Biochemist: The target is 5-carboxymethyl-2-hydroxymuconate isomerase from Rhodobacterales: MPHADLKYSPDLSFDPQAMFTAIEQTILAHDSGSGDCKCRSYPAEASNHTHLLIEISMLTKPHRDEAFTRTLRDAIAAAVKHHLTQSCYISLAITYSDAMYLTDRHDVG

The starting nanobody, numbered sequentially: QVQLVESGGGLVQVGGSLRLSCVVSGSDFSLGVIGWYRQAPGKRREMVADILGPSLTYYAGSVKGRFTISRDNAKKTSYLQMNNVKPEDTGVYYCRLLTADTYWGQGTQVTVSS

Computed backbone of the complex, before any changes:
């Protein structure tokens, strides 16, 4: 149940749906059991520099060790860069949720 | 030790086809990004194609629609199918594996003749 938050300077322009697909598909290619990635984008109201910060949260699992995480981080960064046509700073963080994290589905109907 | 060996380069006529192979030896082929890069004389090495997953591929604008990148994890091999080649496709083609580290092959020469 990964989540991805894309926080960016307002002078950046990219196709957010293509970006979300690239992130989700990269995660699934490295970890087929991860499920859907819920992605969001957030243009900053005010910012300095031209930048994109990506924060990805994932469940803690035994196979998601440091080597796995470094490989996935770098693969996602490579995928994201293919969707950027402007020079910018890019920062990407992967964090793992602890036992206090709830993931659930709410159905209406 | 991770090692990448390209093969399949050579002379090809304009409009012809050529298939490059990159065999990876070492432990971690199924993860990471496989890419093909090229360098023409007097120019910088440029990205040609990247493959991150079975349906997640990227191409330089100059080769899109003509080249196809693929990977066979069972054979630890990446392929670059070059179709409808042009004189500007001439150069040394390098395979790249990006994991936690970056690994490059020694390159294979492609020469497009008219």
């Amino acid at each position: 149940m990964p989540h991805a938050d894309l926080k960016y300077s307002p002078d950046l322009s990219f196709d957010p749906q293509a970006m979300f697909t690239a992130i989700e598909q990269t995660i699934l290619a490295h970890d087929s059991g991860s499920g859907d990635c819920k992605c969001r984008s957030y243009p900053a109201e005010a910012s300095n520099h031209t930048h994109l910060l990506i924060e990805i949260s994932m469940l803690t699992k035994p196979h998601r060790d440091e080597a796995f995480t470094r490989t996935l981080r770098d693969a996602i960064a490579a995928a994201v860069k293919h969707h950027l046509t402007q020079s910018c700073y890019i920062s990407l963080a992967i964090t793992y949720s602890d036992a206090m994290y709830l993931t659930d589905r709410h159905d209406v109907g | 030790q991770v090692q990448l060996v390209e093969s399949g380069g050579g002379l090809v006529q304009v409009g012809g086809s050529l298939r490059l192979s990159c065999v990876v030896s070492g432990s971690d082929f199924s993860l990471g990004v496989i890419g093909w890069y090229r360098q023409a004389p007097g120019k910088r090495r440029e990205m040609v194609a990247d493959i991150l997953g079975p349906s997640l591929t990227y191409y330089a604008g100059s080769v899109k629609g003509r080249f196809t990148i693929s990977r066979d994890n069972a054979k630890k091999t990446s392929y670059l199918q070059m179709n409808n080649v042009k004189p500007e496709d001439t150069g040394v083609y390098y395979c790249r594996l990006l994991t936690a580290d970056t690994y490059w092959g020694q390159g294979t020469q492609v020469t497009v003749s008219s």

Structural biologist: All structures and outcomes here are computed, not measured.

Biochemist: Is Leu31Tyr with Leu56Phe a neutral change for binding?

Structural biologist: No, it's predicted to be detrimental. Binder Leu31 in CDR1 lies against target His30, and Leu56 in CDR2 against target Ala22, Gln25 and Thr26. With two bulkier rings, the candidate has no reliable pose, perhaps through crowding.

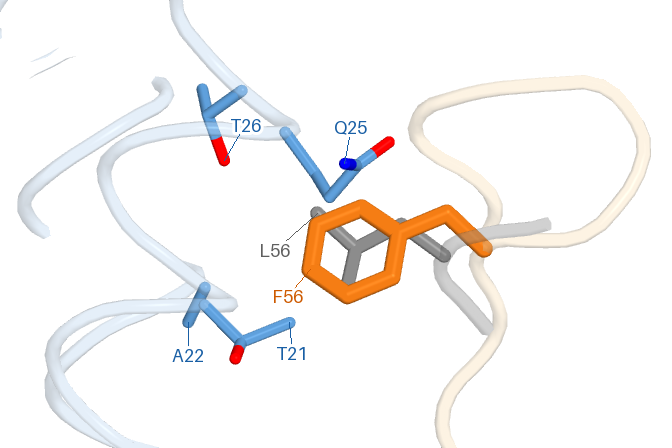
Leu56Phe near target Ala22, Gln25 and Thr26, with old side chains gray, new ones orange and target residues blue. These views use one predicted model apiece and draw its polar contacts as dashes; the text counts only contacts that most of the models share.

Biochemist: Tell me whether Leu31His with Gly32Leu affects binding.

Structural biologist: It seems to: predicted binding weakens. Both positions give up target His30. Binder His31 instead meets target Thr71, adding a backbone hydrogen bond, while Leu32 only grazes it. Despite new CDR2 contacts, binder Ala100 leaves target Arg70.

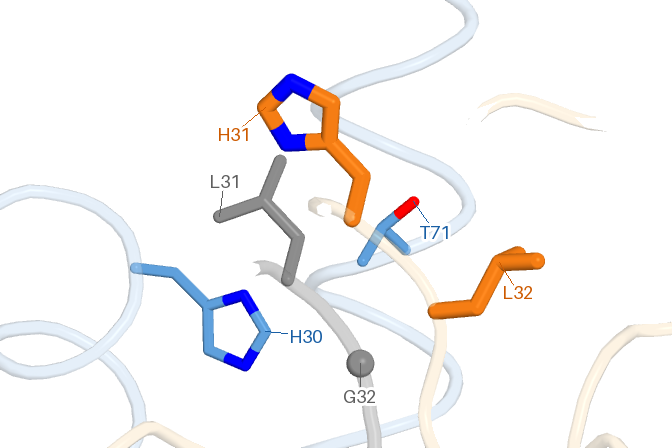
Leu31His and Gly32Leu near target His30 and Thr71.

Biochemist: Is Leu52Phe with Pro54Glu expected to enhance or reduce affinity?

Structural biologist: Expected to enhance it, so this becomes the template. In CDR2, Leu52 reaches only target Ala79, whereas Phe52 covers Ala78, Ala79 and His82, although binder Leu56 loses target Gln25 and Thr26. A flat ring plausibly suits the alanine-rich helix face. Position 54 has no stable contact either way, but its contribution isn't separated.

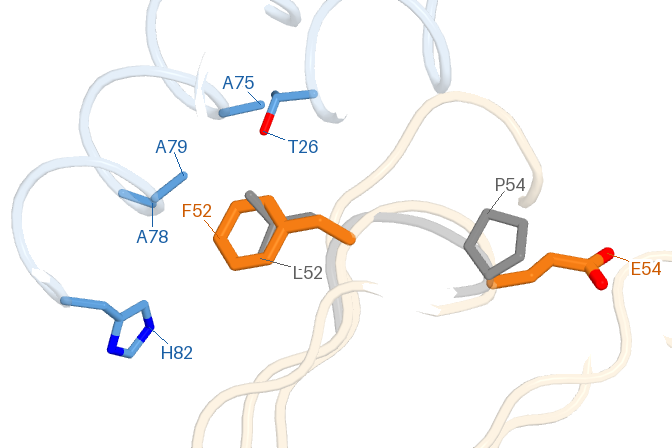
Leu52Phe and Pro54Glu, with target Ala78, Ala79 and His82.

Biochemist: Is Leu31Gly with Leu98Ile neutral?

Structural biologist: No, it's predicted to be very detrimental. The template's Leu31 touches and backbone-bonds to target His30, and Leu98 in CDR3 rests on target Asp74. The candidate can't be placed confidently, leaving the cause unclear.

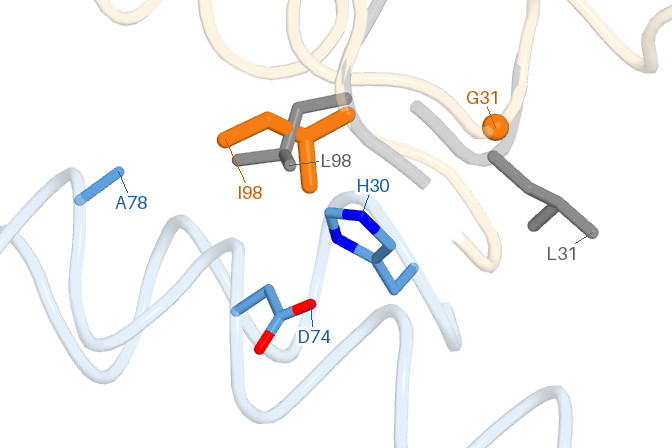
Leu31Gly and Leu98Ile near target His30 and Asp74.

Biochemist: Do Tyr58Phe and Leu98Asp affect binding?

Structural biologist: They seem to: predicted binding weakens greatly, with no dependable pose. Binder Tyr58 in CDR2 sits against target His82 and His83, hydrogen-bonding to the latter. Phenylalanine lacks its hydroxyl, and Asp98 could repel target Asp74.

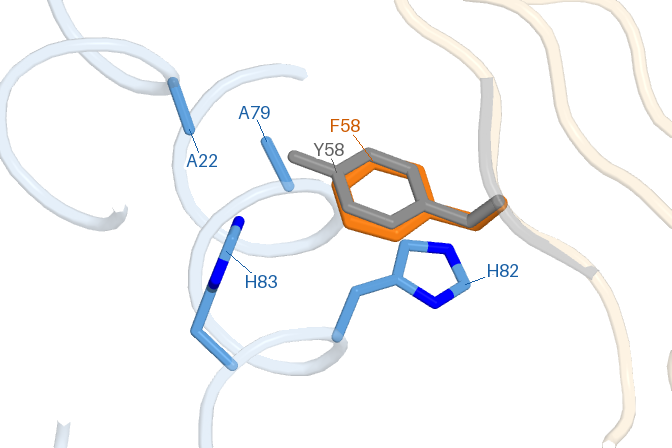
Tyr58Phe overlaid on the template pose, near target His82 and His83.

Biochemist: Should Asp50Asn, Phe52Leu and Leu56Lys raise or lower affinity?

Structural biologist: They're expected to lower it sharply, and the pose is uncertain. Binder Asp50, hydrogen-bonded to target His82, loses its charge, position 52 loses its ring, and lysine replaces the nonpolar contact with target Ala22. Any could matter.

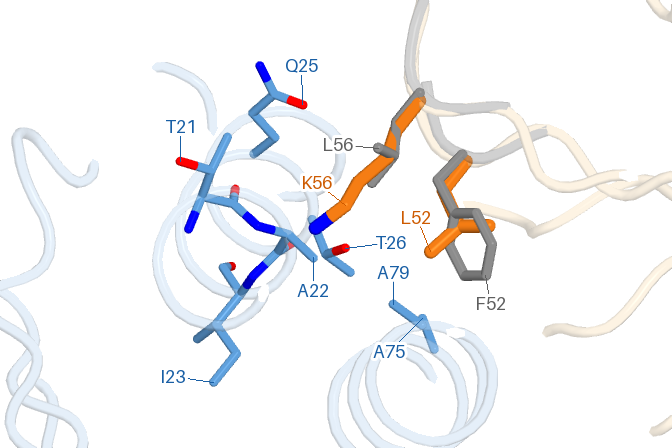
Phe52Leu and Leu56Lys overlaid on the template pose, near target Ala22 and Ala79.

Biochemist: Is Ser30Lys with Tyr58Arg neutral?

Structural biologist: No, it's modelled as highly detrimental, without a settled pose. Binder Ser30 only brushes target Ala29, so I suspect the loss of Tyr58's ring against the target histidines more.

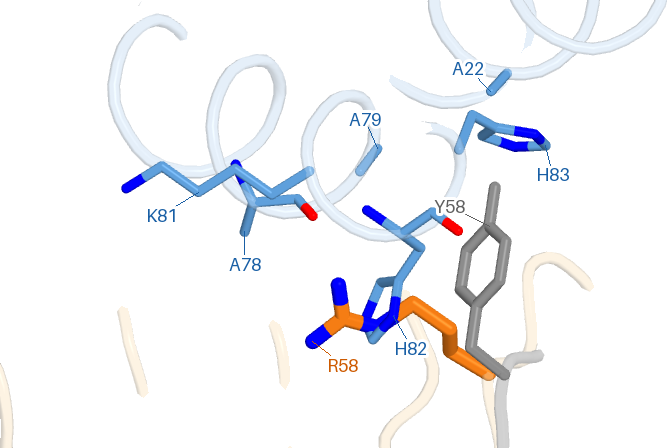
Tyr58Arg overlaid on the template pose, near target His82 and His83.

Biochemist: Tell me whether Phe52Leu with Glu54Leu matters.

Structural biologist: It seems to: computed binding is much weaker, and placement is unreliable. Binder Glu54 has no lasting contact, so losing the ring over target Ala78, Ala79 and His82 is the likelier cause.

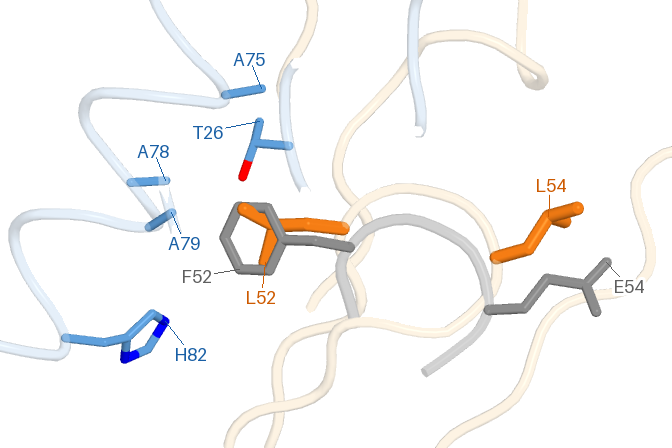
Phe52Leu and Glu54Leu, with target Ala78, Ala79 and His82.

Biochemist: Is Tyr58Phe with Ala100Ser affinity-enhancing or affinity-reducing?

Structural biologist: Expected to be strongly reducing, with no clear pose. Binder Ala100 in CDR3 bonds to target Thr71 through its backbone, which serine retains. That points tentatively to the missing hydroxyl near target His83.

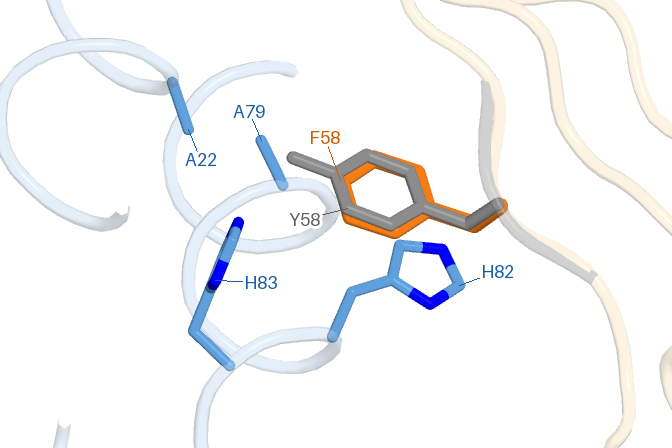
Tyr58Phe overlaid on the template pose, near target His82 and His83.

Biochemist: Are Asp50Ser, Gly53Val and Leu98His neutral together?

Structural biologist: No, they're predicted to be very harmful. Serine may be too short to reach target His82, valine adds bulk beside target Ala29, and histidine alters the contact with target Asp74. Without a trustworthy pose, these remain guesses.

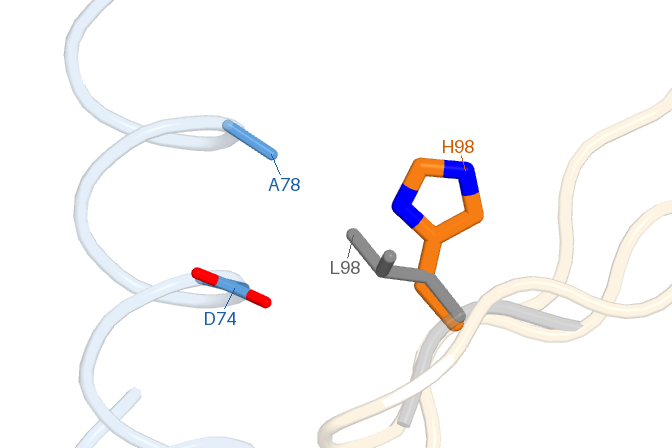
Leu98His overlaid on the template pose, near target Asp74 and Ala78.

Biochemist: Does Asp28Thr with Phe52Leu affect binding?

Structural biologist: Apparently: predicted binding drops steeply, and the pose is unresolved. Binder Asp28 in CDR1 has no consistent contact, so suspicion again falls on removing the Phe52 ring.

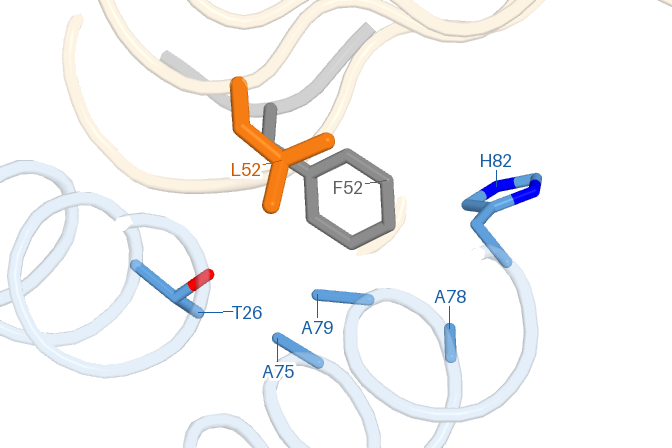
Phe52Leu near target Ala78, Ala79 and His82.

Biochemist: Would Gly32Leu with Phe52Leu enhance or reduce affinity?

Structural biologist: It's expected to reduce it. Binder Leu52 keeps only target Ala79, and Leu32, where glycine has no stable contact, just skims target Thr71. Binder Leu56 trades target Ala22 for Gln25 and Thr26, and Ala100 loses its hydrogen bond to target Thr71.

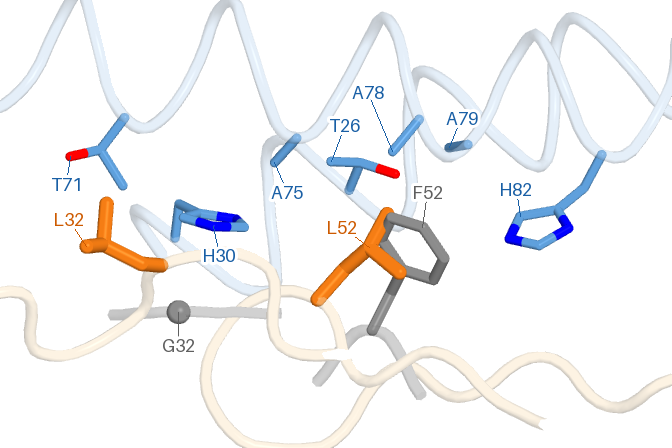
Gly32Leu and Phe52Leu near target Thr71, Ala79 and His82.

Biochemist: Is Ser30Asn with Leu31Val neutral?

Structural biologist: Yes, about neutral in the prediction, and the template stays. Binder Asn30 brushes target Ala29 as serine does. Val31 still leans on target His30, while the backbone hydrogen bond passes to binder Gly32, so little changes overall.

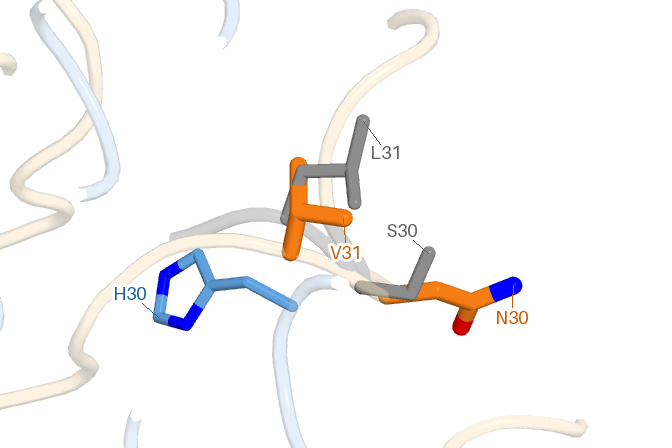
Ser30Asn and Leu31Val near target His30.

Biochemist: Tell me whether Phe52Leu with Tyr58Met affects binding.

Structural biologist: It seems to: modelled binding weakens severely, with no convincing pose. Both binder rings touching target His82 are gone, and methionine can't supply the hydroxyl for target His83.

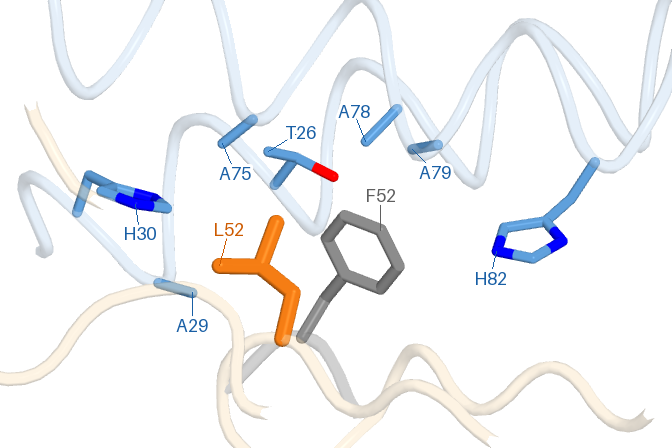
Phe52Leu overlaid on the template pose, near target Ala78, Ala79 and His82.

Biochemist: Is Leu31Tyr with Ala100Asn likely to enhance or reduce affinity?

Structural biologist: Expected to reduce it. Binder Tyr31 keeps the backbone bond to target His30 but not the packing. Asn100 loses alanine's bond to target Thr71 and only grazes Arg70, Thr71 and Asp74. Binder framework Met47 also leaves target His82. Larger side chains may fit poorly here.

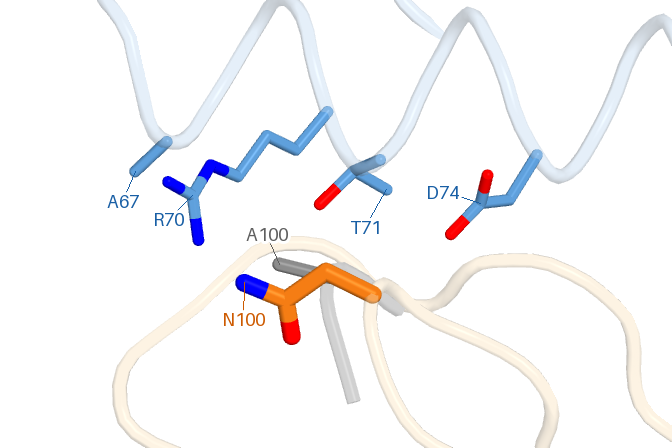
Ala100Asn near target Arg70, Thr71 and Asp74.

Biochemist: Is Leu31Gly with Gly32Leu neutral?

Structural biologist: No, it's predicted to be highly beneficial, and becomes the template. Binder Gly31 gives up packing but keeps the backbone bond to target His30. Leu32 lightly touches target His30 and Thr71, and binder Ala100 gains target Arg70. These modest changes hardly explain the size. Each replacement has fared badly with other partners, so perhaps glycine's flexibility accommodates the neighboring leucine.

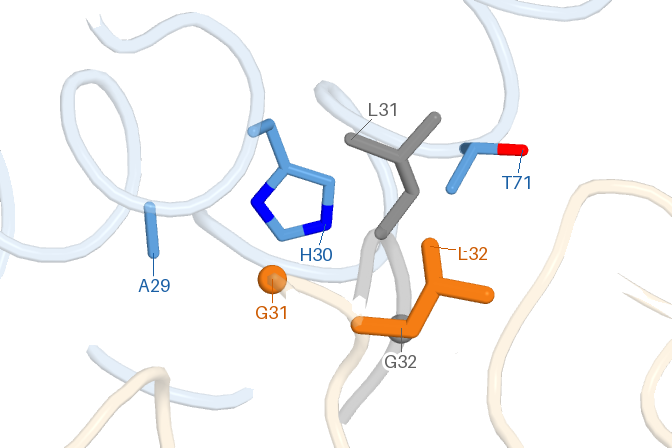
Leu31Gly and Gly32Leu near target His30 and Thr71, with the old binder overlaid on the new pose.

Biochemist: Do Asp28Thr, Leu98Ile and Thr99Asp affect binding?

Structural biologist: They seem to: predicted binding improves, and all three enter the template. Binder Ile98 adds target Thr71 to its Asp74 contact, possibly by branching nearer the backbone. Thr28 makes no firm contact, and Asp99 skims target Thr71 but no longer Asp74. Binder Ala100 shifts its packing from target Arg70 to Ala67, and Gly31 loses its hydrogen bond. No single replacement can take the credit.

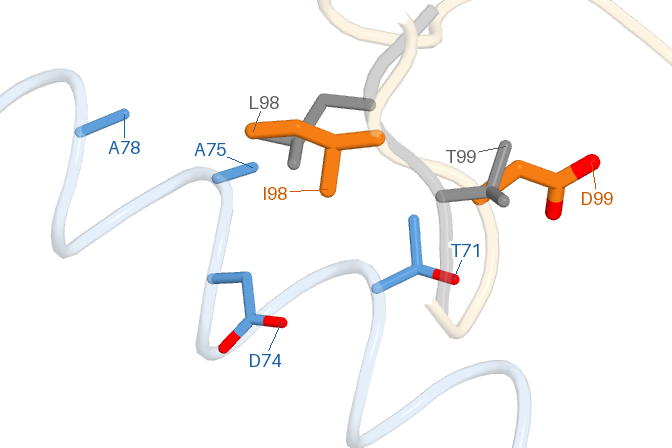
Leu98Ile and Thr99Asp near target Thr71 and Asp74.

Biochemist: Is Ile98Leu with Asp101Ser enhancing or reducing for affinity?

Structural biologist: Expected to be strongly reducing. Binder Leu98 keeps target Asp74 but loses Thr71. Ser101 gives up aspartate's faint, possibly electrostatic, contact with target Arg70, and binder Ala100 loses its backbone bond to that arginine.

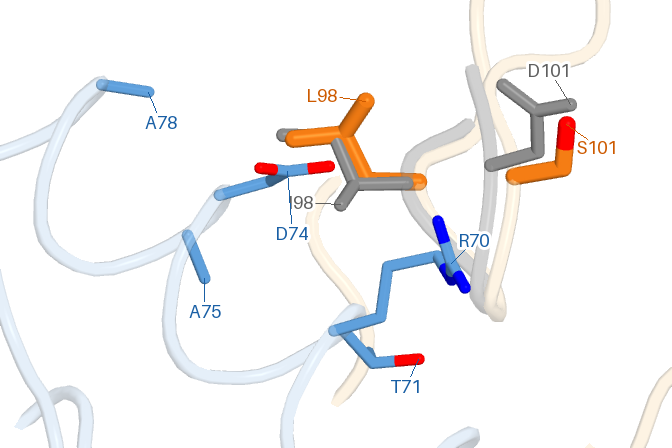
Ile98Leu and Asp101Ser near target Arg70, Thr71 and Asp74.

Biochemist: Is Leu32Phe with Tyr58Arg neutral?

Structural biologist: No, it's computed to be very detrimental, with no secure pose. Phenylalanine may crowd target His30 and Thr71, and arginine again removes the tyrosine serving target His82 and His83.

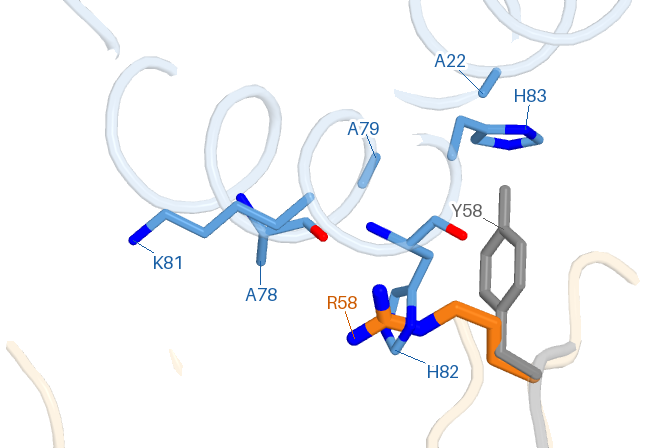
Tyr58Arg overlaid on the template pose, near target His82 and His83.

Biochemist: Which design is best overall?

Structural biologist: The one carrying Asp28Thr, Leu31Gly, Gly32Leu, Leu52Phe, Pro54Glu, Leu98Ile and Thr99Asp. It has a confident modelled interface and is predicted to bind far better than the start: QVQLVESGGGLVQVGGSLRLSCVVSGSTFSGLVIGWYRQAPGKRREMVADIFGESLTYYAGSVKGRFTISRDNAKKTSYLQMNNVKPEDTGVYYCRLIDADTYWGQGTQVTVSS

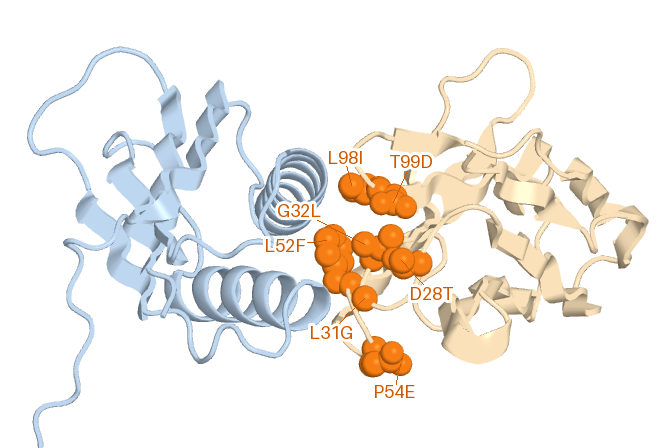
The final complex, with the target pale blue, the binder pale orange and changed side chains as orange spheres.

Biochemist: What does this target want from a binder?

Structural biologist: The predictions favor covering its alanine-rich helical surface with nonpolar side chains and hydrogen-bonding to its histidines. Binder Phe52 spans target Ala78, Ala79 and His82, while Tyr58 offers a ring and hydroxyl to His83. Binder Asp50 hydrogen-bonds to target His82, with Met47 alongside, and binder Val33 and Leu56 cover target Ala75 and Ala22 respectively.

In CDR3, they favor branched Ile98 against target Thr71 and Asp74, small Ala100 with backbone bonds to target Arg70 and Thr71, and probably acidic Asp101. In CDR1, they favor Gly31 paired with Leu32.

They argue against shrinking binder Phe52 to leucine, replacing Tyr58 or Asp50, and putting rings at position 31. Since every candidate combines replacements, these preferences for individual positions remain inferences.